The target was small ribosomal subunit protein bS6 from Chloroflexota.

Target sequence: MHSKPGGQCGGQFSLERTLSATGGDLAISLRDYELVVILNPEIGDDLVGESLDRLQQTIATRGGEVVESNPWGRRRLAYPISRHLEGNYVVSQIKLDPGQVPGLESSLRISEDVIRHLIIRTDQ

Starting minibinder sequence: GKEDKEIAEVLKSFAREIGEKNFTEKELEKVAKKILKEENISEVQKRALRRLVEIIKKFFKSKEKGMRVKIGNAIVFLELFADGTVLIFNVVEN

Structure prediction before any mutation:
Amino acid sequence: MHSKPGGQCGGQFSLERTLSATGGDLAISLRDYELVVILNPEIGDDLVGESLDRLQQTIATRGGEVVESNPWGRRRLAYPISRHLEGNYVVSQIKLDPGQVPGLESSLRISEDVIRHLIIRTDQ
Amino acid sequence: GKEDKEIAEVLKSFAREIGEKNFTEKELEKVAKKILKEENISEVQKRALRRLVEIIKKFFKSKEKGMRVKIGNAIVFLELFADGTVLIFNVVEN
């Protein structure tokens, strides 16, 4: 009559794996990346700082760190992106868990500020 | 210098010819051949484009998702997708 699992059955051996296996390794998995962002050129230069602050917050929310951000300025594009003929480039050095990269990319994809992004792994 | 401008110009022409789309190695070869046959392409430009093509061919086989390539002053950003295609992110002069 106890075919109903006590709270220990399926949940416990799965939770044991979760509780014991994942705790320590996450912190040491941060890798170095170069994040290339092309900002929408319609954003005035005086508002770029706010866009970079939002980018930093997005990365920080995912446990990452912006080590350095280098604005390259406005550059003519080799082909139009979203009908823009120029873009405002910011190249940042970041640390991020590789498991968080898809989530960061998704956040950047829906950002109104960013017309293009690229994440390049640079650890070594 | 003058050579750096020529390099950037041919690499931007290559990027423009492909445009904003993912491409295969076959498409890379097709577009590169087209540009290499143009009347006004210089030897510096031919070398630069052939060098970029060589690098992209290796990139198709890599495990890296993104790459920065510098040829002369020109910087080419590349992205490799899970379906085995590549996007030229853009070409900039530094």
């Amino acid at each position: 009559m106890h075919s109903k699992p006590g709270g220990q059955c399926g949940g416990q051996f799965s939770l044991e794996r979760t509780l014991s296996a994942t705790g320590g390794d996450l912190a040491i998995s941060l890798r170095d990346y170069e994040l290339v962002v092309i900002l929408n050129p319609e954003i005035g230069d005086d508002l770029v700082g706010e866009s970079l602050d939002r980018l930093q917050q997005t990365i920080a929310t995912r446990g990452g760190e912006v080590v350095e951000s280098n604005p390259w300025g406005r550059r003519r594009l080799a082909y139009p992106i979203s009908r823009h003929l120029e873009g405002n480039y910011v190249v940042s050095q970041i640390k991020l868990d590789p498991g968080q990269v898809p989530g960061l990319e998704s956040s950047l994809r829906i950002s109104e500020d960013v017309i293009r992004h690229l994440i390049i792994r640079t650890d070594q | 210098g003058k050579e750096d401008k020529e390099i950037a110009e041919v690499l931007k022409s290559f990027a423009r010819e492909i445009g904003e789309k993912n491409f295969t190695e076959k498409e890379l070869e097709k577009v590169a051949k087209k540009i290499l046959k143009e009347e006004n392409i210089s030897e510096v430009q031919k070398r630069a484009l052939r060098r970029l093509v060589e690098i992209i061919k290796k990139f198709f086989k890599s495990k890296e998702k993104g790459m920065r390539v510098k040829i002369g002053n020109a910087i080419v950003f590349l992205e490799l997708f899970a379906d085995g295609t590549v996007l030229i992110f853009n070409v900039v002069e530094n």

All structures and outcomes here came from computer predictions, compared between designs, and none was measured.

## Mutant 1: Glu20→Leu

With Glu20→Leu, in a binder loop, predicted affinity fell sharply relative to the starting design, our first template. The glutamate had rested against target Tyr79 and formed a salt bridge with target Arg116. Leucine kept only the tyrosine contact, so the missing charge was a likely cause.

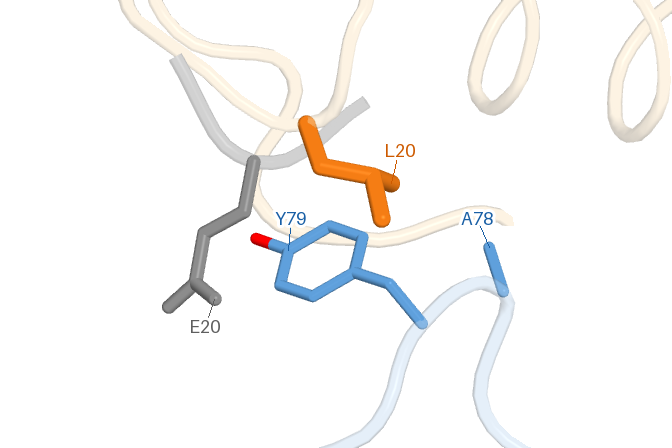
Glu20→Leu beside target Ala78 and Tyr79, with the old binder laid onto the new pose, the old side chain gray, the new one orange and target residues blue. These views use one predicted model apiece and draw its polar contacts as dashes; some don't hold up in repeat predictions, and the text doesn't count them.

## Mutant 2: Leu87→Glu

Leu87→Glu, in the binder's third strand, ranked lower than the template. Leucine had only grazed target Tyr79 and Arg116, whereas glutamate formed a salt bridge with the arginine. Binder Glu79 also paired with that arginine, while binder Glu20 lost its bridge. Perhaps the acids were competing for one partner.

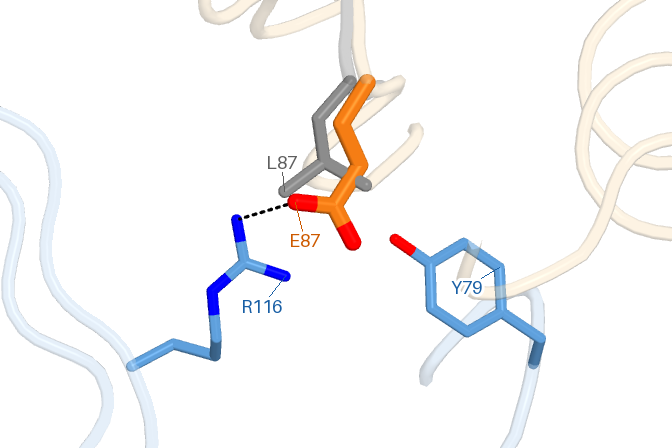
Leu87→Glu with target Tyr79 and Arg116.

## Mutant 3: Glu79→Met

Glu79→Met, in the binder's second strand, was expected to reduce affinity. Methionine preserved the contact with target Leu118 and removed a negative charge close to target Glu105. Relieving that repulsion should have helped, so the contacts left the result unexplained.

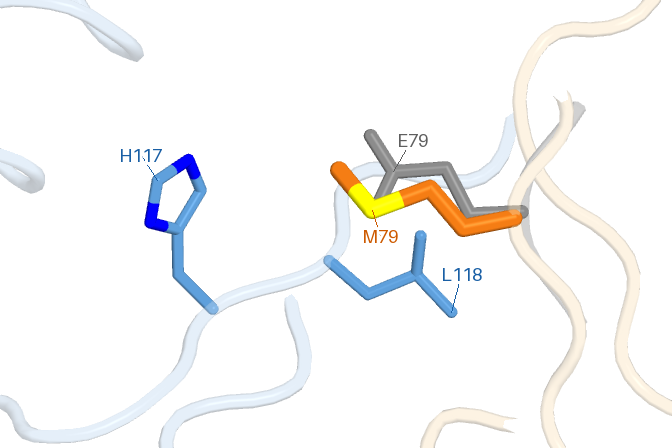
Glu79→Met near target His117 and Leu118.

## Mutant 4: Leu87→Gln

Leu87→Gln was predicted to be beneficial, and this mutant became the template. Where leucine had made marginal contact, glutamine hydrogen-bonded to target Arg116. Its neutral amide may have succeeded where glutamate had not by engaging the arginine without adding a rival charge.

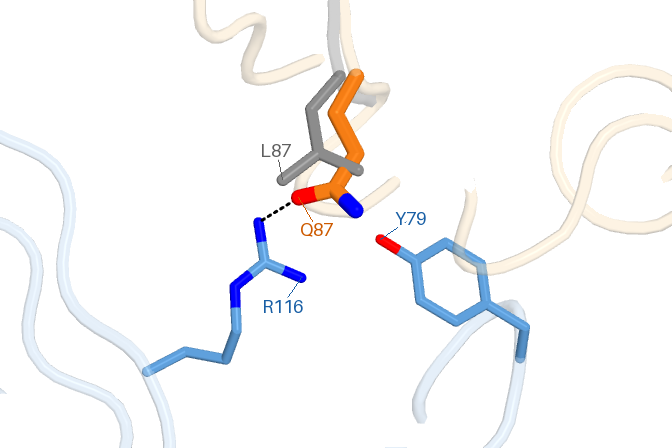
Leu87→Gln with target Tyr79 and Arg116.

## Mutant 5: Phe89→Leu

Predicted affinity rose with Phe89→Leu, in the binder's third strand, and we carried the substitution forward. Phenylalanine had lain against target Val36, Ile38, Arg116, His117 and Leu118. Leucine retained Ile38, Arg116 and the backbone hydrogen bond to target Tyr79.

Meanwhile, binder Asn90 gained a hydrogen bond to the backbone of target Arg76. The smaller side chain may have let this version of the strand settle differently.

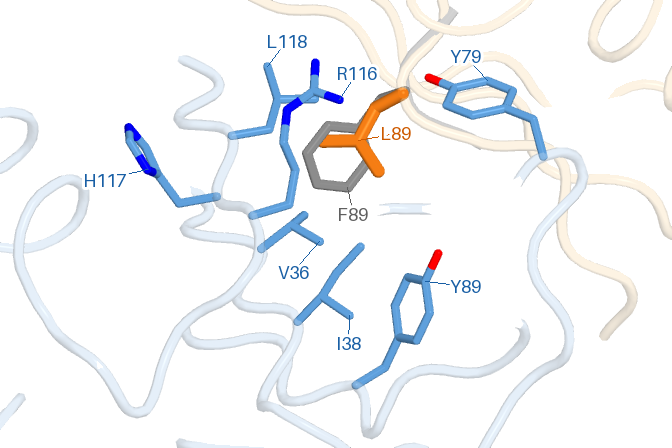
Phe89→Leu among target Val36, Ile38, Tyr79, Tyr89, Arg116, His117 and Leu118.

## Mutant 6: Glu20→Asp

The loop substitution Glu20→Asp was predicted to be neutral, so the template kept its glutamate. In this template's model, that residue contacted only target Tyr79. Aspartate added a salt bridge to target Arg116, but binder Gln87 lost its hydrogen bond to the same arginine, and the changes may have cancelled.

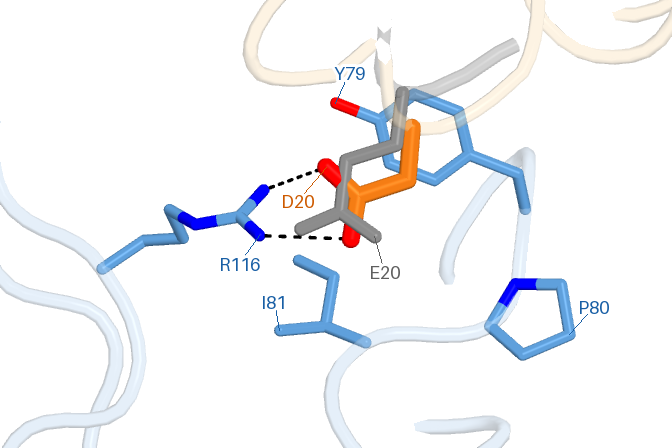
Glu20→Asp near target Tyr79, Pro80, Ile81 and Arg116.

## Mutant 7: Glu20→Phe

Glu20→Phe ranked below the template. The ring kept the loop's contact with target Tyr79 and also reached target Ala78. Together with the leucine and aspartate results, this suggested that an acid near target Arg116 mattered more than extra hydrophobic surface, even though the salt bridge did not appear in every model.

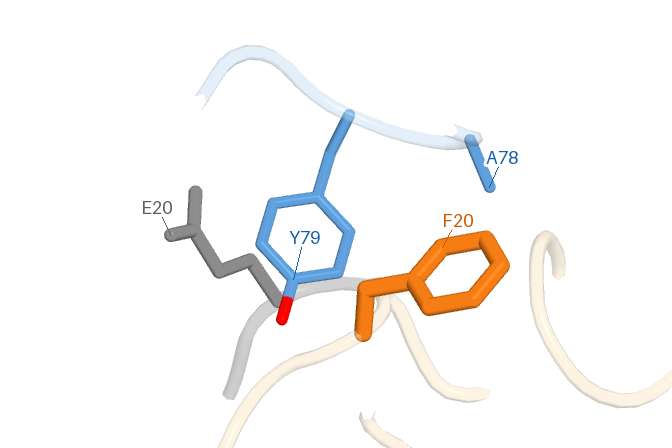
Glu20→Phe beside target Ala78 and Tyr79, with the old binder laid onto the new pose.

## Mutant 8: Asn90→Asp

Asn90→Asp, in the binder's third strand, was expected to enhance affinity and gave us a new template. Like asparagine, aspartate touched target Leu77 and hydrogen-bonded to target Tyr89 and the backbone of Ala78. It gave up the bond to the target's Arg76 backbone, but both it and binder Phe77 now nestled against Tyr89.

A carboxylate is a strong hydrogen-bond acceptor, which, along with the closer fit around the tyrosine, may explain the gain.

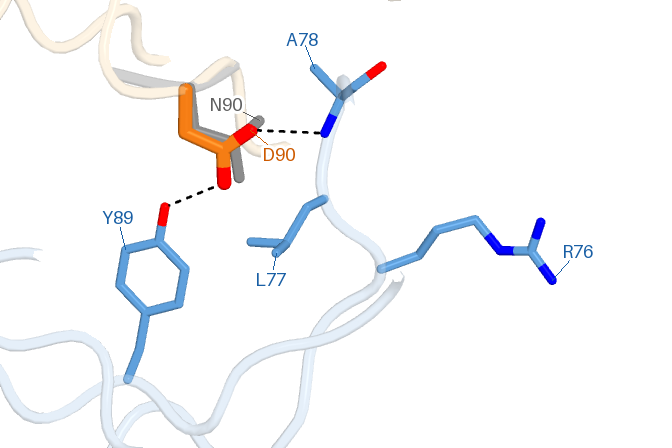
Asn90→Asp with target Arg76, Leu77, Ala78 and Tyr89.

## Mutant 9: Ala15→Asp

Ala15→Asp, in the binder's first helix, was predicted to be strongly deleterious. Alanine had lightly touched target Ala78 and Tyr79, and aspartate brushed only Ala78. Target Arg116 switched its salt bridge from binder Glu20 to Glu79, and binder Gln87 gained a hydrogen bond to target Tyr79.

Binder Arg68 and Phe77 also lost contact with target Trp72 and Tyr89, respectively. A larger, charged group here may have shifted the whole interface.

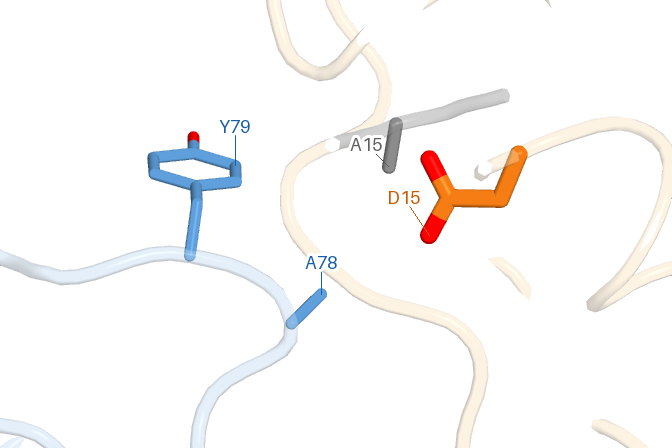
Ala15→Asp beside target Ala78 and Tyr79.

## Mutant 10: Ile88→Lys

Ile88→Lys, in the binder's third strand, ranked far lower. Both residues made the same backbone hydrogen bond to target Tyr79, yet binder Glu20 lost its bridge to target Arg116, and binder Phe77 parted from target Tyr89. The damage seemed indirect, perhaps because a branched, hydrophobic side chain had been steadying the strand.

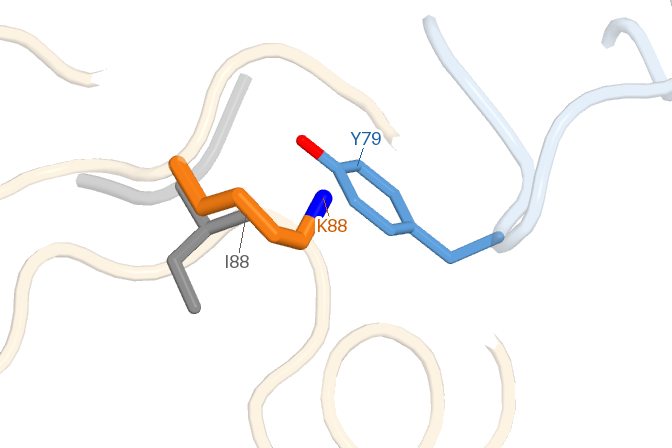
Ile88→Lys with target Tyr79.

## Mutant 11: Met67→Leu

Predicted affinity held steady with Met67→Leu, in the binder's first strand, and the template stayed as it was. Both side chains only skimmed target Leu118 and Ile120, so exchanging one hydrophobic residue for another probably had little to act on.

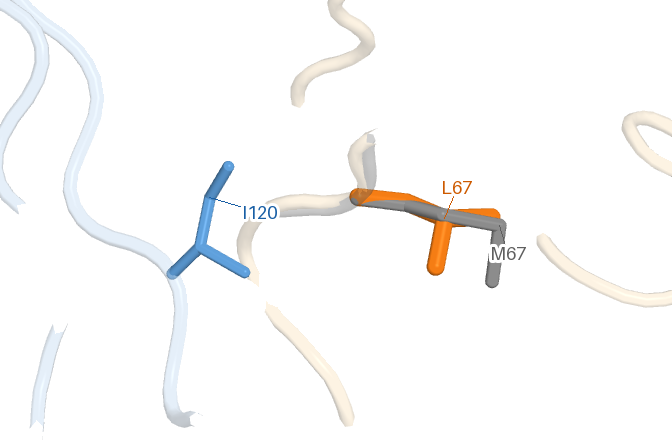
Met67→Leu near target Ile120.

## Mutant 12: Val92→Lys

Val92→Lys, in the binder's third strand, was expected to reduce affinity greatly. Valine had sat against target Tyr89, whereas lysine lay along target Trp72 and Arg75, bringing positive charges together. Binder Phe77 also lost target Tyr89 and Ile120. Repulsion and disturbed hydrophobic packing probably both contributed.

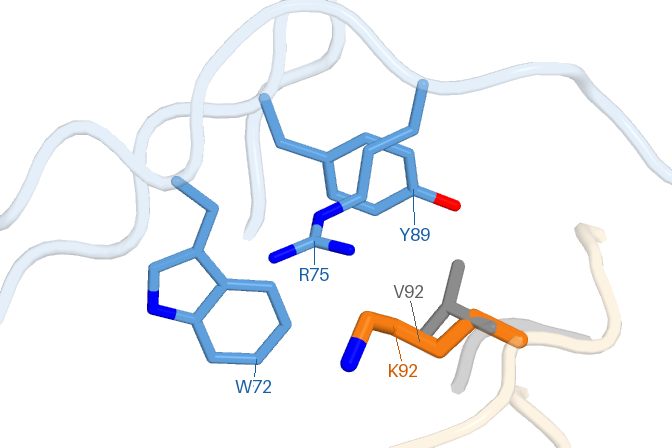
Val92→Lys among target Trp72, Arg75 and Tyr89.

## Mutant 13: Met67→Asn

Met67→Asn ranked about level with the template and was not kept. The polar side chain remained at the fringe of target Leu118 and Ile120. Elsewhere, binder Arg68 traded target Trp72 for closer contact with Glu34 and Ile120, binder Glu64 hydrogen-bonded to target Gln124, and binder Phe77 left target Tyr89. These shifts apparently balanced out.

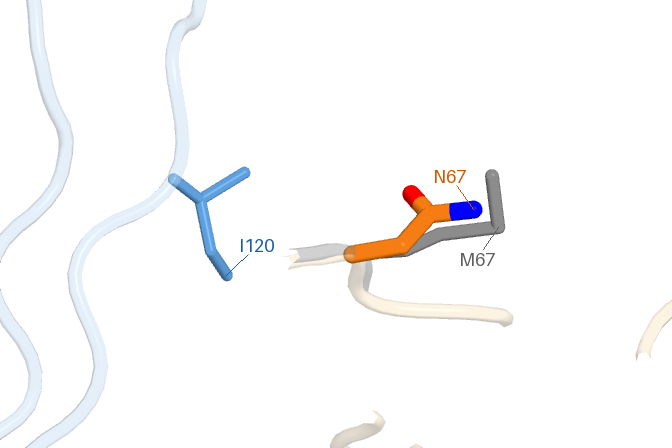
Met67→Asn near target Ile120.

## Mutant 14: Ile88→Val

Ile88→Val left predicted affinity essentially unchanged, and we retained isoleucine. The backbone hydrogen bond to target Tyr79 persisted. Unlike lysine, valine is β-branched and hydrophobic, so it plausibly supported the binder's strand just as well.

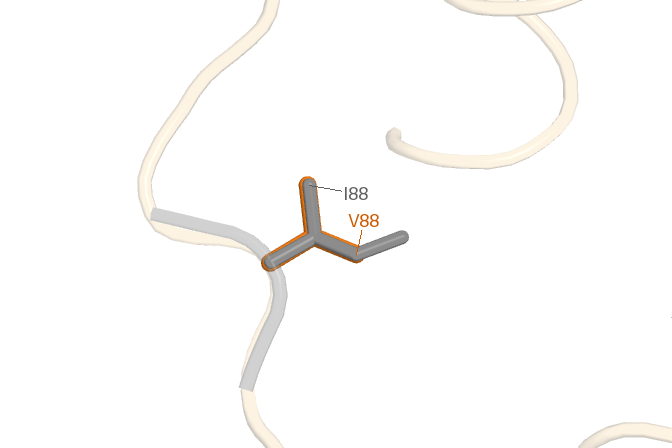
Ile88→Val, with no target residue close enough to be drawn.

## Mutant 15: Arg16→Leu

Arg16→Leu, in the binder's first helix, was predicted to be neutral and was set aside. Arginine had made only glancing contact with target Ala78 and Tyr79, while leucine settled against the tyrosine. That added hydrophobic contact seemed to count for little.

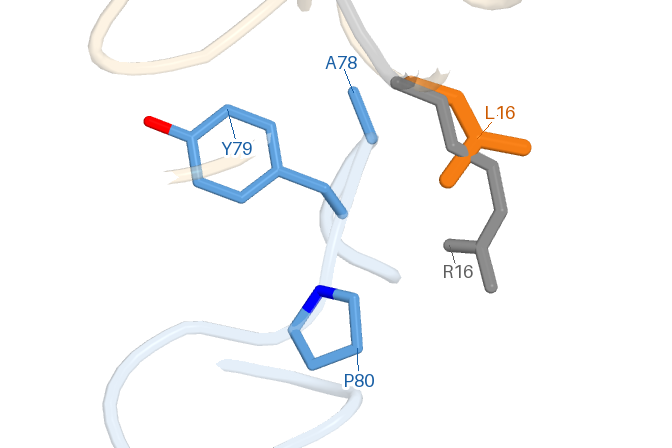
Arg16→Leu near target Ala78, Tyr79 and Pro80.

## Mutant 16: Leu89→Phe

The reversal Leu89→Phe ranked about the same as the template, so leucine stayed. Leucine had touched target Arg116 and made a backbone hydrogen bond to target Tyr79. Phenylalanine kept these, reached target Val36, Ile38, His117 and Leu118, and added a backbone bond to Arg116, while binder Phe77 lost target Tyr89.

More contacts thus brought no predicted gain. Leucine's earlier advantage may have depended on the neighboring binder residue 90, which had since become aspartate.

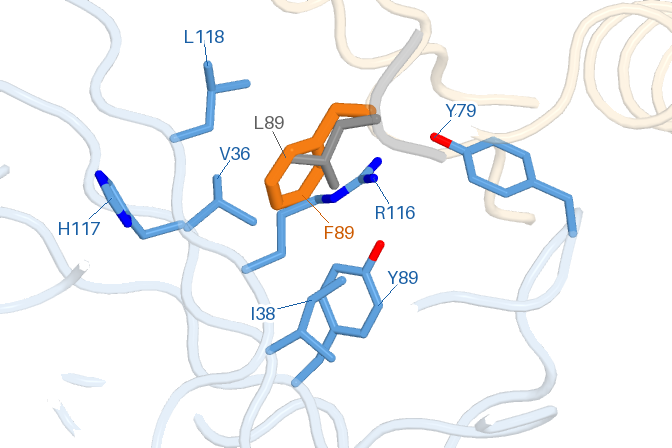
Leu89→Phe among target Val36, Ile38, Tyr79, Tyr89, Arg116, His117 and Leu118.

## Mutant 17: Phe77→Gln

Predicted affinity fell steeply with Phe77→Gln, in the binder's second strand. The ring had filled a hydrophobic patch formed by target Val36, Trp72, Tyr89, Leu118 and Ile120. With glutamine, the binder could not be placed reliably, so its new contacts were unknown. The phenylalanine most likely served as a central anchor.

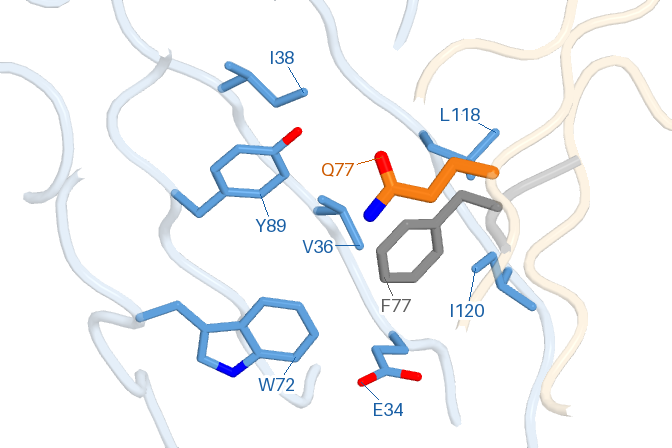
Phe77→Gln with target Glu34, Val36, Ile38, Trp72, Tyr89, Leu118 and Ile120.

## Mutant 18: Glu79→Lys

Glu79→Lys, a charge reversal in the binder's second strand, was predicted to be neutral and was not adopted. Lysine kept the contact with target Leu118, formed a salt bridge with target Glu105 and hydrogen-bonded to target His117. Binder Lys12 gained contact with target Ala78, and binder Glu20 bonded to the backbone of target Ser82.

However, binder Phe77 lost target Ile120, which may have offset those gains. Given the methionine result, position 79 seemed to prefer a charged side chain of either sign.

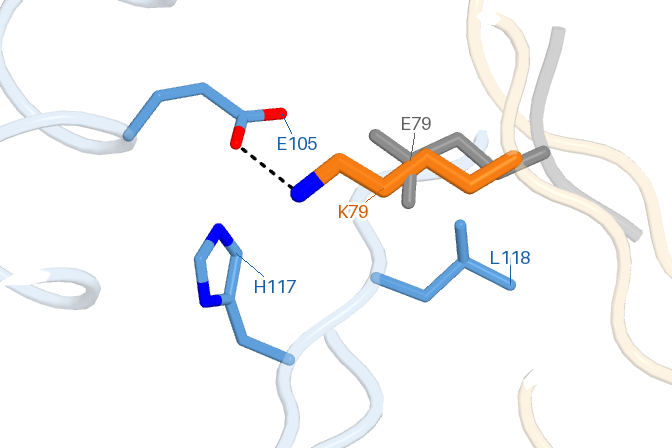
Glu79→Lys with target Glu105, His117 and Leu118.

## The final design

The best design was mutant 8, carrying Leu87→Gln + Phe89→Leu + Asn90→Asp, all in the third strand. It ranked far higher than the starting design, and its interface was predicted with confidence.

Final sequence: GKEDKEIAEVLKSFAREIGEKNFTEKELEKVAKKILKEENISEVQKRALRRLVEIIKKFFKSKEKGMRVKIGNAIVFLELFADGTVQILDVVEN

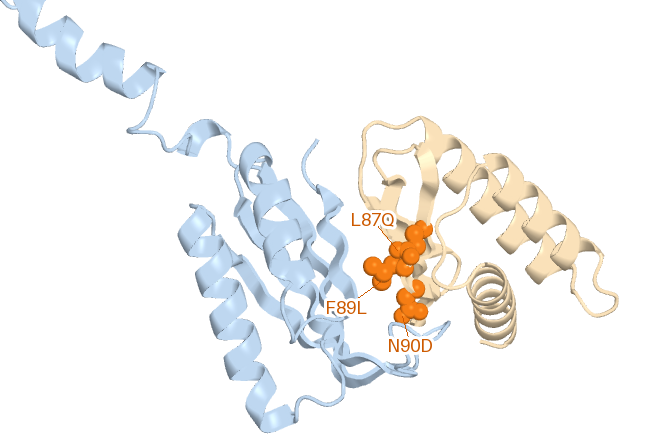
The whole final complex, with the target pale blue, the binder pale orange and the side chains that differ from the start as orange spheres.

The predictions favored a hydrophobic anchor, phenylalanine at binder position 77, on the target's sheet around Val36, Trp72, Leu118 and Ile120. Beside it, binder Ile75 and Val92 covered target Trp72 and Tyr89. The binder's third strand made backbone hydrogen bonds to target Tyr79 and Arg75, and did best with isoleucine or valine at 88, leucine or phenylalanine at 89, and aspartate at 90.

Near target Arg116, the models preferred an acid at binder position 20 and neutral glutamine at 87, although the glutamine's hydrogen bond did not persist in the final model. Binder Lys65 and Arg68 supplied salt bridges to target Glu105 and Glu34, while binder positions 16 and 67 tolerated the changes tried.

The binder substitutions predicted to be deleterious marked what to avoid: glutamine in place of the anchor, lysine at 88 or 92, aspartate at 15, glutamate at 87, and hydrophobic replacements at 20 or 79.